Antibody substitutions against the ribosomal silencing factor RsfS

The target is the ribosomal silencing factor RsfS: MDYLKKESERRQEEKAQINQIVKRIYAVLDDKQAEDIKVIDISEISVLADYFVIAHGRNVSHIDALVDHVEQKLAEDGVFAKHIEKSTDRGWVLMDYSSVIVHIFSEQDRKFYELERIWADGKRIEDVSAL

The starting antibody Fv, with heavy chain (HC) and light chain (LC) each numbered sequentially, is: VH: DVQLQESGPSLVKPSQTLSLTCSVTGDTYKIAGLSWIRKFPGNRLEYMGFVIKWGGANYNPSLKSRISITRDTSKNQYYLDLNSVTTEDTATYYCANVDLTYWGQGTLVTVSA VL: DIVLTQSPATLSVTPGNSVSLSCRASQSIDNRLHWYQQKSHESPRLLIKYASKLESGIPSRFSGSGSGTDFTLSINSVETEDFGMYFCQQSWEAPATFGGGTKLEIK

A model of the two together, with the target as the first chain:
């Protein structure tokens, strides 16, 4: 009983930390004028991550700036990406924060891959501040 | 760097399900998802669909009712299931990463009675 | 679906000469056109991304040009290892599609 209670408290603390990471990412993207920011709870359909955060930038320079600011702000909290993958033209950047996966697209690549559409089984988070 | 390898039966009977595995080895962190592509006799290539590592798939509408692409992340394996095959599904099947940069060697699947 | 039409279907060339392969899209695809080489019993090999960007490790005798609907792969001074199939592929609109291919063969 004590072990199960301690494990439940540990999982709740981890969820709270994950939610704070999502809130921080959203705030940075919004502050830097990322377009059409969507947050999708994928925890019921993926065992590897809890959230997708999806947005697009206006051009390559804007996408690069979005990536740099997210990385910088999370680093101030001691949070580091496990991996950042960029396509050749940098029209799709994937930032792997383990439980939170950030996808920053060009508008055209966002339309081509349609990740938020194929995740219809996920729960879209309409109000990130309520997390 | 990263290696992709298809495996599965080389012969499938009509009306059965074609099931293939793509095993990913080496720098597996470079694979955010996996695509399946097939090459028909006569050199026509068809993009079949993809799945990303965290789940979620997108399929070519021409295959939508017959195709399933899944993964087992603990094994670094990705799977293709194509239901109700006919002789028209005879092709060499390739797996590749999502942006089609890294390709497996391909495996020929013949659909014949 | 976006149709990619490659021409010619077969191109015979003596090593040392230069060639151009054409890919035409059924609608404008901006620069979202990629070129692959496939030799017998091998998987496709990416040569050119986004119409003109040479992939790392590909010889500089390969180059690409075009935008919109008309695209060209050029091979300056063809070498014997260049013979095989060449495919174009678009990433403008899902699903991704490929051209019918051009076979480059020795004259």
């Amino acid at each position: 009983m004590d072990y199960l209670k301690k494990e439940s408290e540990r999982r709740q603390e981890e969820k709270a930390q994950i939610n704070q990471i999502v809130k921080r990412i959203y705030a940075v993207l919004d502050d830097k004028q990322a377009e059409d920011i969507k947050v999708i709870d994928i925890s019921e359909i993926s065992v590897l991550a809890d959230y997708f955060v999806i947005a697009h930038g206006r051009n390559v320079s804007h996408i690069d700036a979005l990536v740099d600011h997210v990385e910088q702000k999370l680093a101030e909290d001691g949070v580091f990406a496990k991996h950042i993958e960029k396509s050749t033209d940098r029209g799709w950047v994937l930032m792997d924060y383990s439980s939170v996966i950030v996808h920053i697209f060009s508008e055209q690549d966002r339309k081509f891959y349609e990740l938020e559409r194929i995740w219809a089984d996920g729960k879209r988070i309409e109000d990130v501040s309520a997390l | 760097d990263v290696q992709l390898q298809e495996s599965g039966p080389s012969l499938v009977k009509p009306s059965q399900t074609l099931s293939l595995t793509c095993s990913v080895t080496g720098d597996t962190y470079k694979i955010a998802g996996l695509s399946w592509i097939r090459k028909f006799p006569g050199n026509r290539l068809e993009y079949m669909g993809f799945v990303i590592k965290w789940g979620g798939a997108n399929y070519n509408p021409s295959l939508k009712s017959r195709i399933s692409i899944t993964r087992d992340t603990s094994k670094n394996q990705y799977y293709l299931d194509l239901n109700s095959v006919t002789t028209e599904d005879t092709a060499t099947y390739y797996c590749a990463n999502v942006d089609l940069t890294y390709w497996g060697q391909g495996t020929l699947v013949t659909v014949s009675a | 679906d976006i149709v990619l039409t490659q021409s010619p279907a077969t191109l015979s060339v003596t090593p040392g000469n230069s060639v151009s392969l054409s890919c035409r899209a059924s609608q404008s695809i901006d620069n979202r056109l990629h070129w692959y080489q496939q030799k017998s019993h091998e998987s496709p090999r990416l040569l050119i991304k986004y119409a003109s960007k040479l992939e790392s490790g590909i010889p500089s005798r390969f180059s690409g040009s075009g935008s919109g609907t008309d695209f060209t792969l050029s091979i300056n001074s063809v070498e014997t290892e260049d013979f095989g199939m060449y495919f174009c592929q678009q990433s403008w609109e899902a699903p991704a599609t490929f051209g019918g291919g051009t076979k480059l063969e020795i004259k």

All structures and outcomes here are computed, and none has been measured in an experiment.

What happens on changing HC alanine 32 to phenylalanine, where the small CDR-H1 residue only grazes target Leu94? Computed binding goes up, and this variant becomes the parent sequence, the best so far and the basis for the next round. The ring lies against target Glu85, Trp92 and Leu94, probably covering strand surface that alanine is too short to reach.

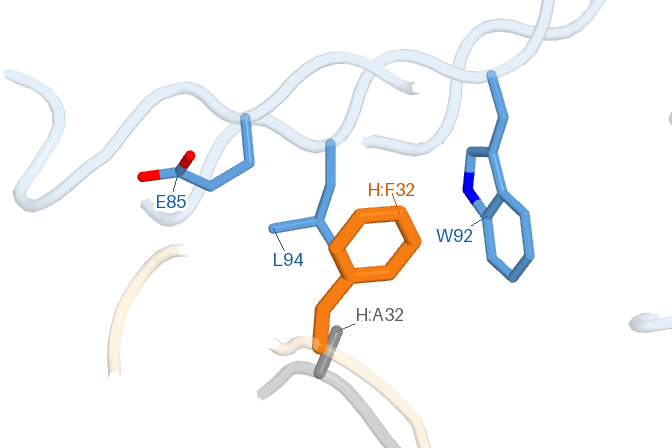
HC alanine 32 to phenylalanine beside target Glu85, Trp92 and Leu94, with the old side chain gray, the new one orange and target residues blue. Throughout, dashed lines are the polar contacts of just the one model drawn; the description keeps to bonds found in a majority of the models.

In CDR-L1, LC Arg32 forms a salt bridge with target Asp109, hydrogen-bonds to Ser106 and rests against Gln108. What does LC arginine 32 to lysine do? It is predicted to weaken binding, so arginine stays. Lysine pairs with target Asp109 and Asp89 and still touches Gln108, but the Ser106 bond disappears, as do hydrogen bonds elsewhere to target Tyr113 and Thr88. Charge alone seems insufficient, perhaps because arginine's broad guanidinium group offers more hydrogen-bond donors.

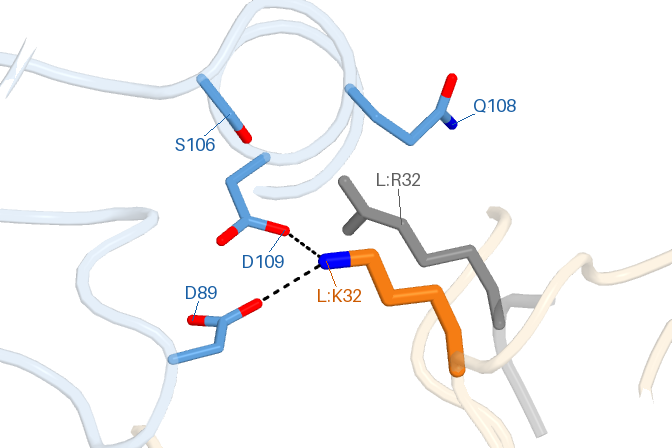
LC arginine 32 to lysine, with target Asp89, Ser106, Gln108 and Asp109.

How does HC phenylalanine 32 to tyrosine fare, adding a hydroxyl to the ring that contacts target Glu85, Trp92 and Leu94? Computed binding is essentially unchanged, and the parent sequence is kept. Tyrosine touches the same residues without forming a hydrogen bond, so its hydroxyl appears to be tolerated but unused.

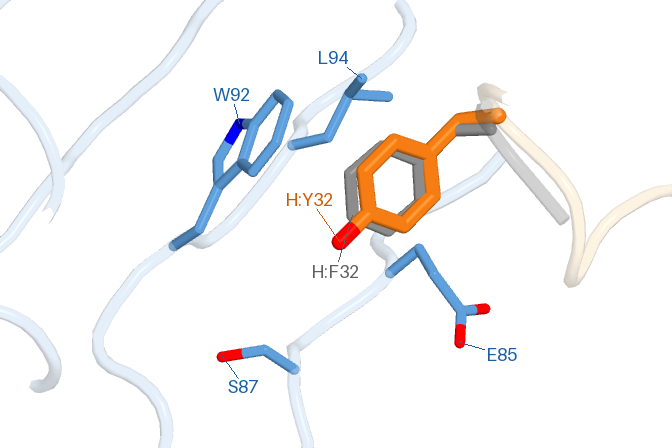
HC phenylalanine 32 to tyrosine, with target Glu85, Ser87, Trp92 and Leu94.

And HC phenylalanine 32 to valine, which puts a short, branched side chain against that same patch? The calculation rates the two about equally, and phenylalanine remains. Valine keeps target Glu85 and Leu94 but falls short of Trp92, and some hydrogen bonds elsewhere drop out. The position apparently benefits from more nonpolar bulk than alanine offers, without requiring a ring.

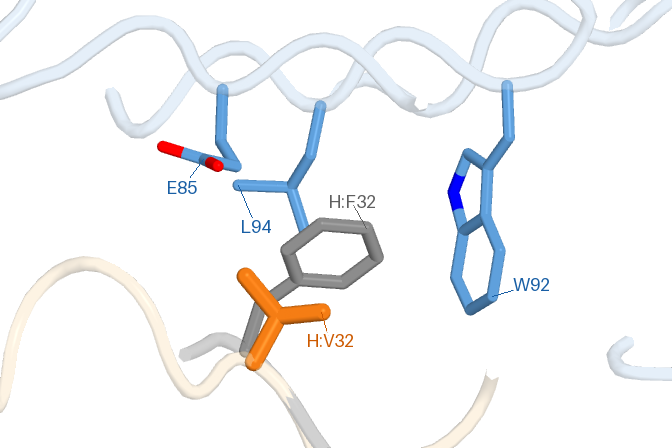
HC phenylalanine 32 to valine, with target Glu85, Trp92 and Leu94.

HC Tyr29 in CDR-H1 lies on target His83 and Glu85, while HC Ile52 in CDR-H2 meets target Phe52, Leu115 and Trp119. What follows from combining HC tyrosine 29 to leucine with HC isoleucine 52 to aspartate? The pair is predicted to strengthen binding, and both enter the parent sequence. Leucine retains tyrosine's partners, and aspartate trades some nonpolar contact for a hydrogen bond to target Trp119. Nearby, HC Phe32 now reaches target Lys86 and Ser87, and HC Trp54 gains His103 while losing a backbone bond to Ser46. The new bond or the adjusted fit may help, but neither substitution can be credited separately.

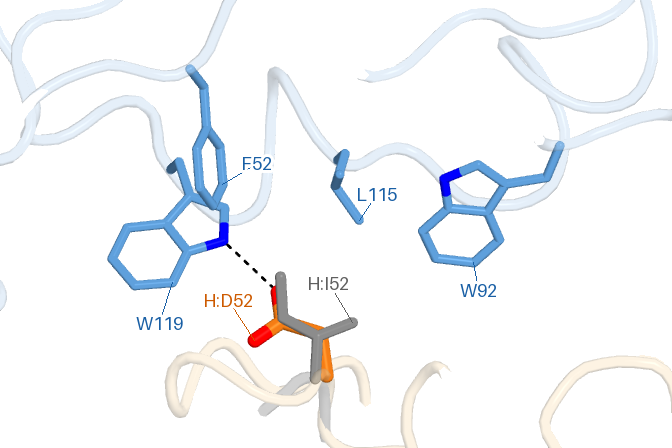
HC isoleucine 52 to aspartate, with target Phe52, Trp92, Leu115 and Trp119.

What is the effect of HC tryptophan 54 to leucine, at a CDR-H2 position surrounded by target Leu48, Phe52, Leu94, Ile101, His103 and Trp119? Computed binding goes down sharply, and tryptophan is retained. Leucine loses target Leu94 and His103, and a new salt bridge from HC Lys53 to target Glu85 does not make up the difference. This largely hydrophobic surface probably needs the breadth of the indole ring.

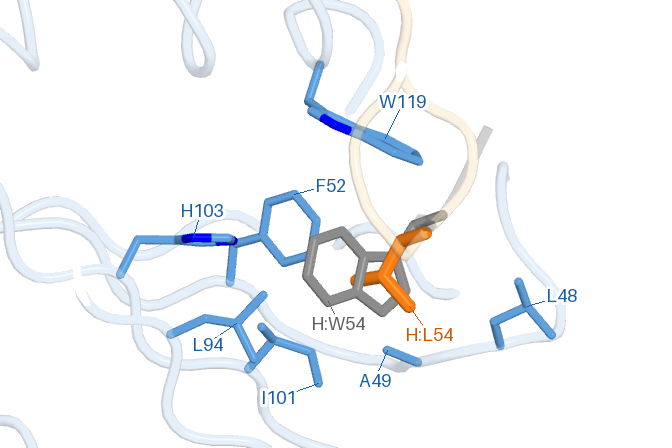
HC tryptophan 54 to leucine, with target Leu48, Phe52, Leu94, Ile101, His103 and Trp119.

HC Gly56, also in CDR-H2, just brushes target Ile118 and Trp119. How does the calculation treat HC glycine 56 to serine? It strongly disfavors the substitution, which is dropped. The variant cannot be placed reliably on the target, so there are no new contacts to interpret. The loop may need a backbone shape that glycine adopts easily, or there may be no room for a side chain.

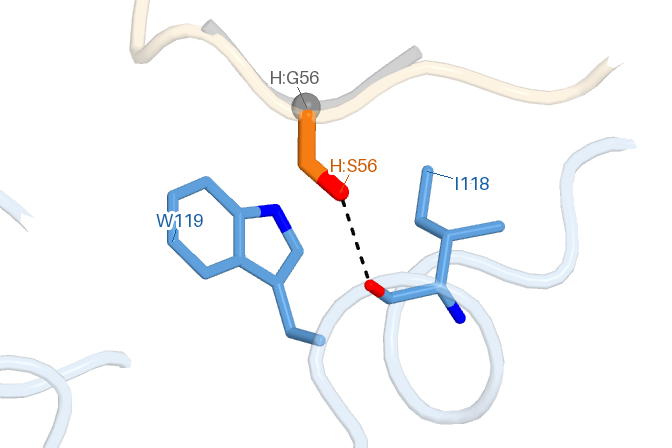
HC glycine 56 to serine, with target Ile118 and Trp119.

In CDR-L3, LC Ala94 and LC Ala96 both make light contact with target Phe112. What comes of LC alanine 94 to glycine together with LC alanine 96 to leucine? Binding is predicted to weaken greatly, and both alanines stay. No dependable model of the complex emerges. Glycine might loosen the loop and leucine might crowd the interface, but this round cannot tell those explanations apart.

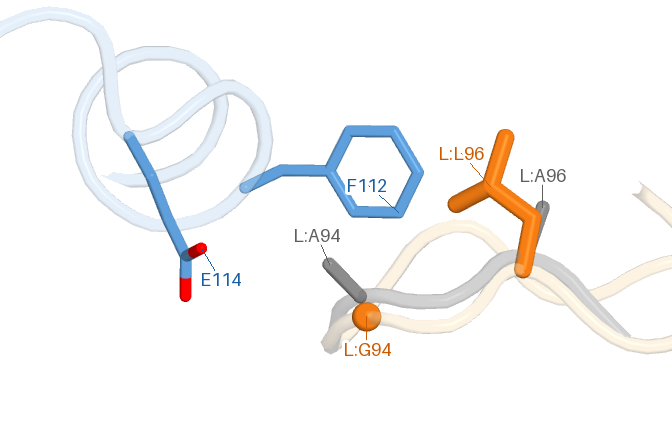
LC alanine 94 to glycine and LC alanine 96 to leucine, overlaid on the parent's pose beside target Phe112 and Glu114.

HC Phe50 in CDR-H2 sits against target Tyr113 and Ile118, and LC Ala94 skims target Phe112. What if HC phenylalanine 50 to leucine is paired with LC alanine 94 to arginine? Computed binding falls steeply, leaving the parent sequence in place. Leucine loses target Ile118. Arginine bonds to the backbone of target Phe112 and forms a salt bridge with Glu114, but it also approaches the positive Arg117, and HC Asn58 loses its hydrogen bonds to Glu114 and Arg117. Poorer packing, repulsion and the disrupted bonds could each contribute.

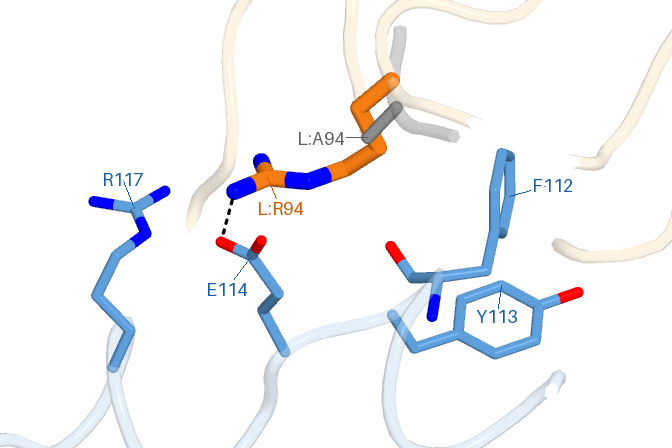
LC alanine 94 to arginine, with target Phe112, Tyr113, Glu114 and Arg117.

What about HC glycine 56 to glutamate, placing a long acidic side chain where glycine grazes target Ile118 and Trp119? This is heavily disfavored by the calculation and is not carried forward. As with serine, the binding arrangement is uncertain. Such different replacements giving the same result suggests that the position depends on glycine's small size or backbone freedom.

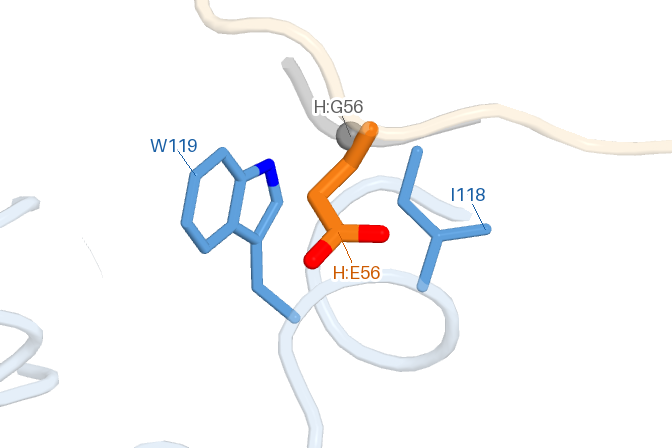
HC glycine 56 to glutamate, with target Ile118 and Trp119.

How does HC phenylalanine 50 to tyrosine affect the design, given the ring's contact with target Tyr113 and Ile118? Computed binding goes down, so phenylalanine stays. Tyrosine preserves both contacts and hydrogen-bonds to the backbone of target Tyr113, while HC Val98 loses its own bond to that residue. The hydroxyl may merely exchange one bond for another while paying the cost of shedding water.

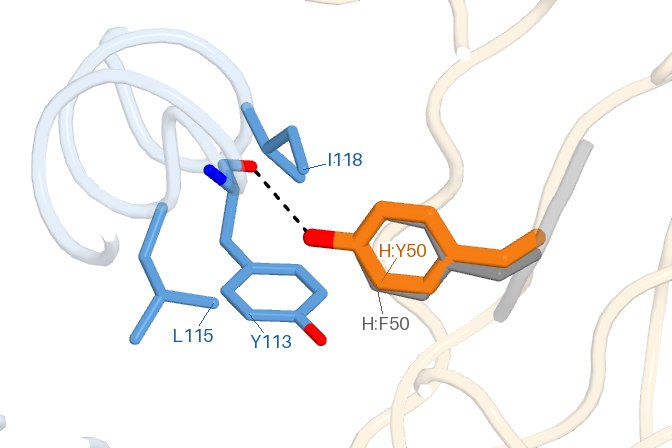
HC phenylalanine 50 to tyrosine, with target Tyr113, Leu115 and Ile118.

LC Tyr50 in CDR-L2 both touches and hydrogen-bonds to target Asp89. What does LC tyrosine 50 to phenylalanine change? Predicted binding holds about level, and the parent sequence keeps tyrosine. The ring still rests on target Asp89 without the bond, which seems to be worth little, perhaps because water can satisfy this loop aspartate equally well.

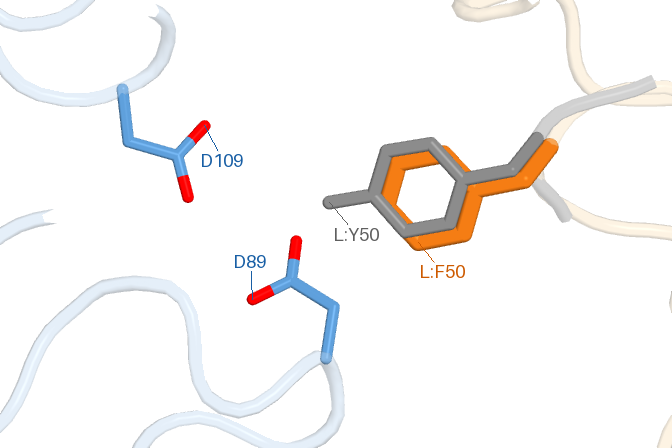
LC tyrosine 50 to phenylalanine, with target Asp89 and Asp109.

In CDR-H2, HC Asp52 hydrogen-bonds to target Trp119, and HC Gly55 lightly touches the same residue. What results from HC aspartate 52 to arginine plus HC glycine 55 to phenylalanine? A large drop in binding is predicted, and neither is kept. The model gives no trustworthy placement. Two bulky side chains may overfill the space by target Trp119, though the charge reversal or the loss of glycine's flexibility could also be responsible.

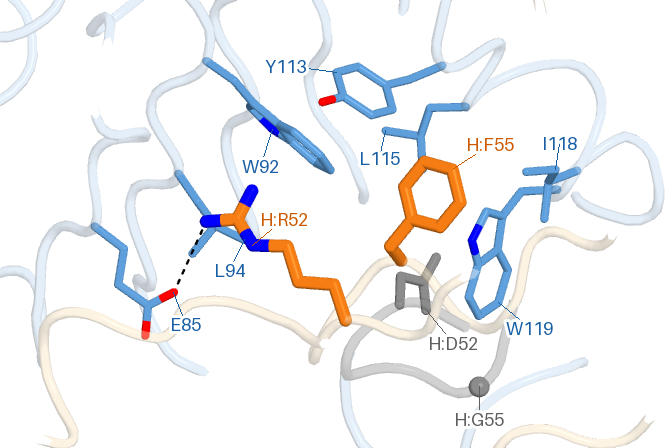
HC aspartate 52 to arginine and HC glycine 55 to phenylalanine, with target residues including Tyr113, Leu115, Ile118 and Trp119.

What happens with LC arginine 32 to asparagine, a shorter, neutral replacement for the residue engaging target Ser106, Gln108 and Asp109? Computed binding goes down markedly, and arginine is retained. Asparagine keeps only the contact with target Gln108, and LC Trp92 loses its backbone bond to that residue. Since lysine costs less, a long, positive side chain reaching target Asp109 probably matters.

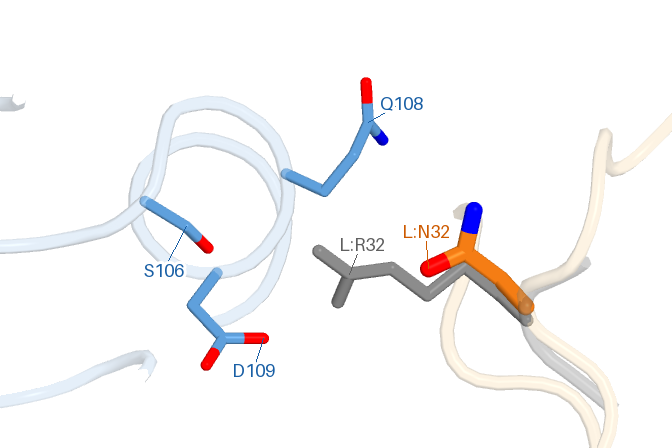
LC arginine 32 to asparagine, with target Ser106, Gln108 and Asp109.

How does the design respond to HC phenylalanine 50 to serine with LC arginine 32 to serine, altering the contacts with target Tyr113 and Ile118 and with Ser106, Gln108 and Asp109? The calculation strongly disfavors the combination, and the parent sequence stands. The complex cannot be modelled with confidence. Serine offers neither the ring nor the charge, so both sites plausibly suffer, although their shares are unknown.

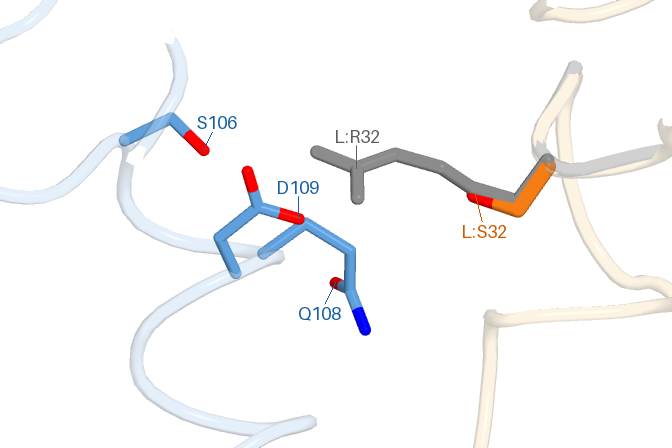
LC arginine 32 to serine, overlaid on the parent's pose beside target Ser106, Gln108 and Asp109.

HC Asp99 in CDR-H3 hydrogen-bonds to target Thr88 and lies near the like-charged Asp89. What does HC aspartate 99 to glutamate do? It is predicted to strengthen binding and joins the parent sequence. Glutamate rests against target Ser87, with neither the Thr88 bond nor the close approach to Asp89. Its extra length probably lets the charge move away, relieving a repulsion that outweighs the lost bond.

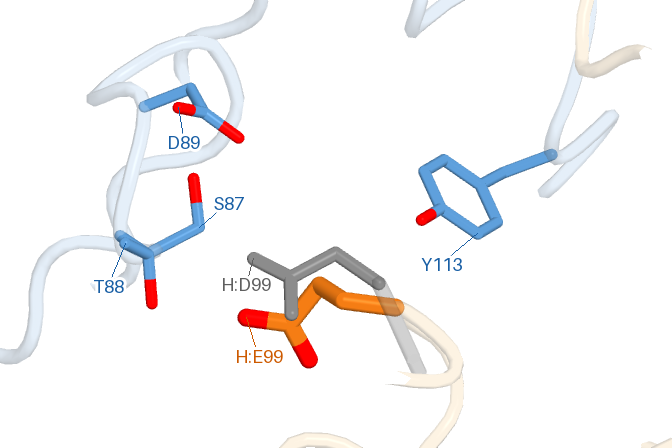
HC aspartate 99 to glutamate, with target Ser87, Thr88, Asp89 and Tyr113.

The best design overall carries HC Leu29, Phe32, Asp52 and Glu99 with an unchanged LC. Its interface is modelled with confidence, and its computed binding is far above that of the starting antibody: VH: DVQLQESGPSLVKPSQTLSLTCSVTGDTLKIFGLSWIRKFPGNRLEYMGFVDKWGGANYNPSLKSRISITRDTSKNQYYLDLNSVTTEDTATYYCANVELTYWGQGTLVTVSA VL: DIVLTQSPATLSVTPGNSVSLSCRASQSIDNRLHWYQQKSHESPRLLIKYASKLESGIPSRFSGSGSGTDFTLSINSVETEDFGMYFCQQSWEAPATFGGGTKLEIK

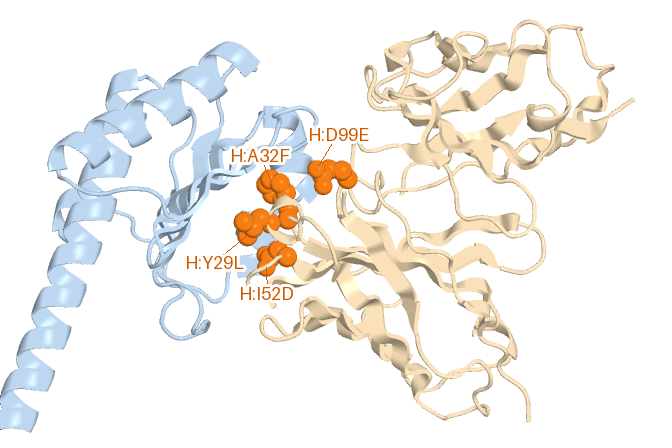
The final complex, with the target pale blue, the antibody pale orange and the side chains that differ from the start as orange spheres.

Against RsfS, the predictions favor broad nonpolar coverage of the strands and neighboring helical residues. That means tryptophan at HC 54 over target Phe52, Leu94, Ile101, His103 and Trp119, and phenylalanine at HC 50 against target Tyr113 and Ile118. HC 32 does better with more bulk than alanine near target Glu85 and Leu94, with phenylalanine, tyrosine and valine about equal. HC Leu29 on target His83 and HC Asp52 bonded to target Trp119 are favored as a pair.

Among the polar contacts, the calculation prefers arginine at LC 32 for target Asp109, and glutamate over aspartate at HC 99 beside the target's Ser87 to Asp89 loop. LC 50 accepts tyrosine or phenylalanine. HC Asn58 bonds to target Glu114 and Arg117, and CDR-L3 covers target Gln108 and Phe112, though no round isolates their contributions.

The predictions argue against replacing HC Gly56, shrinking HC Trp54, adding a hydroxyl at HC 50 or removing the charge at LC 32. Changes to HC Gly55 and the CDR-L3 alanines are disfavored too, but only combinations are tested there. A new hydrogen bond or salt bridge does not by itself raise computed binding, particularly when it comes at the expense of an existing contact.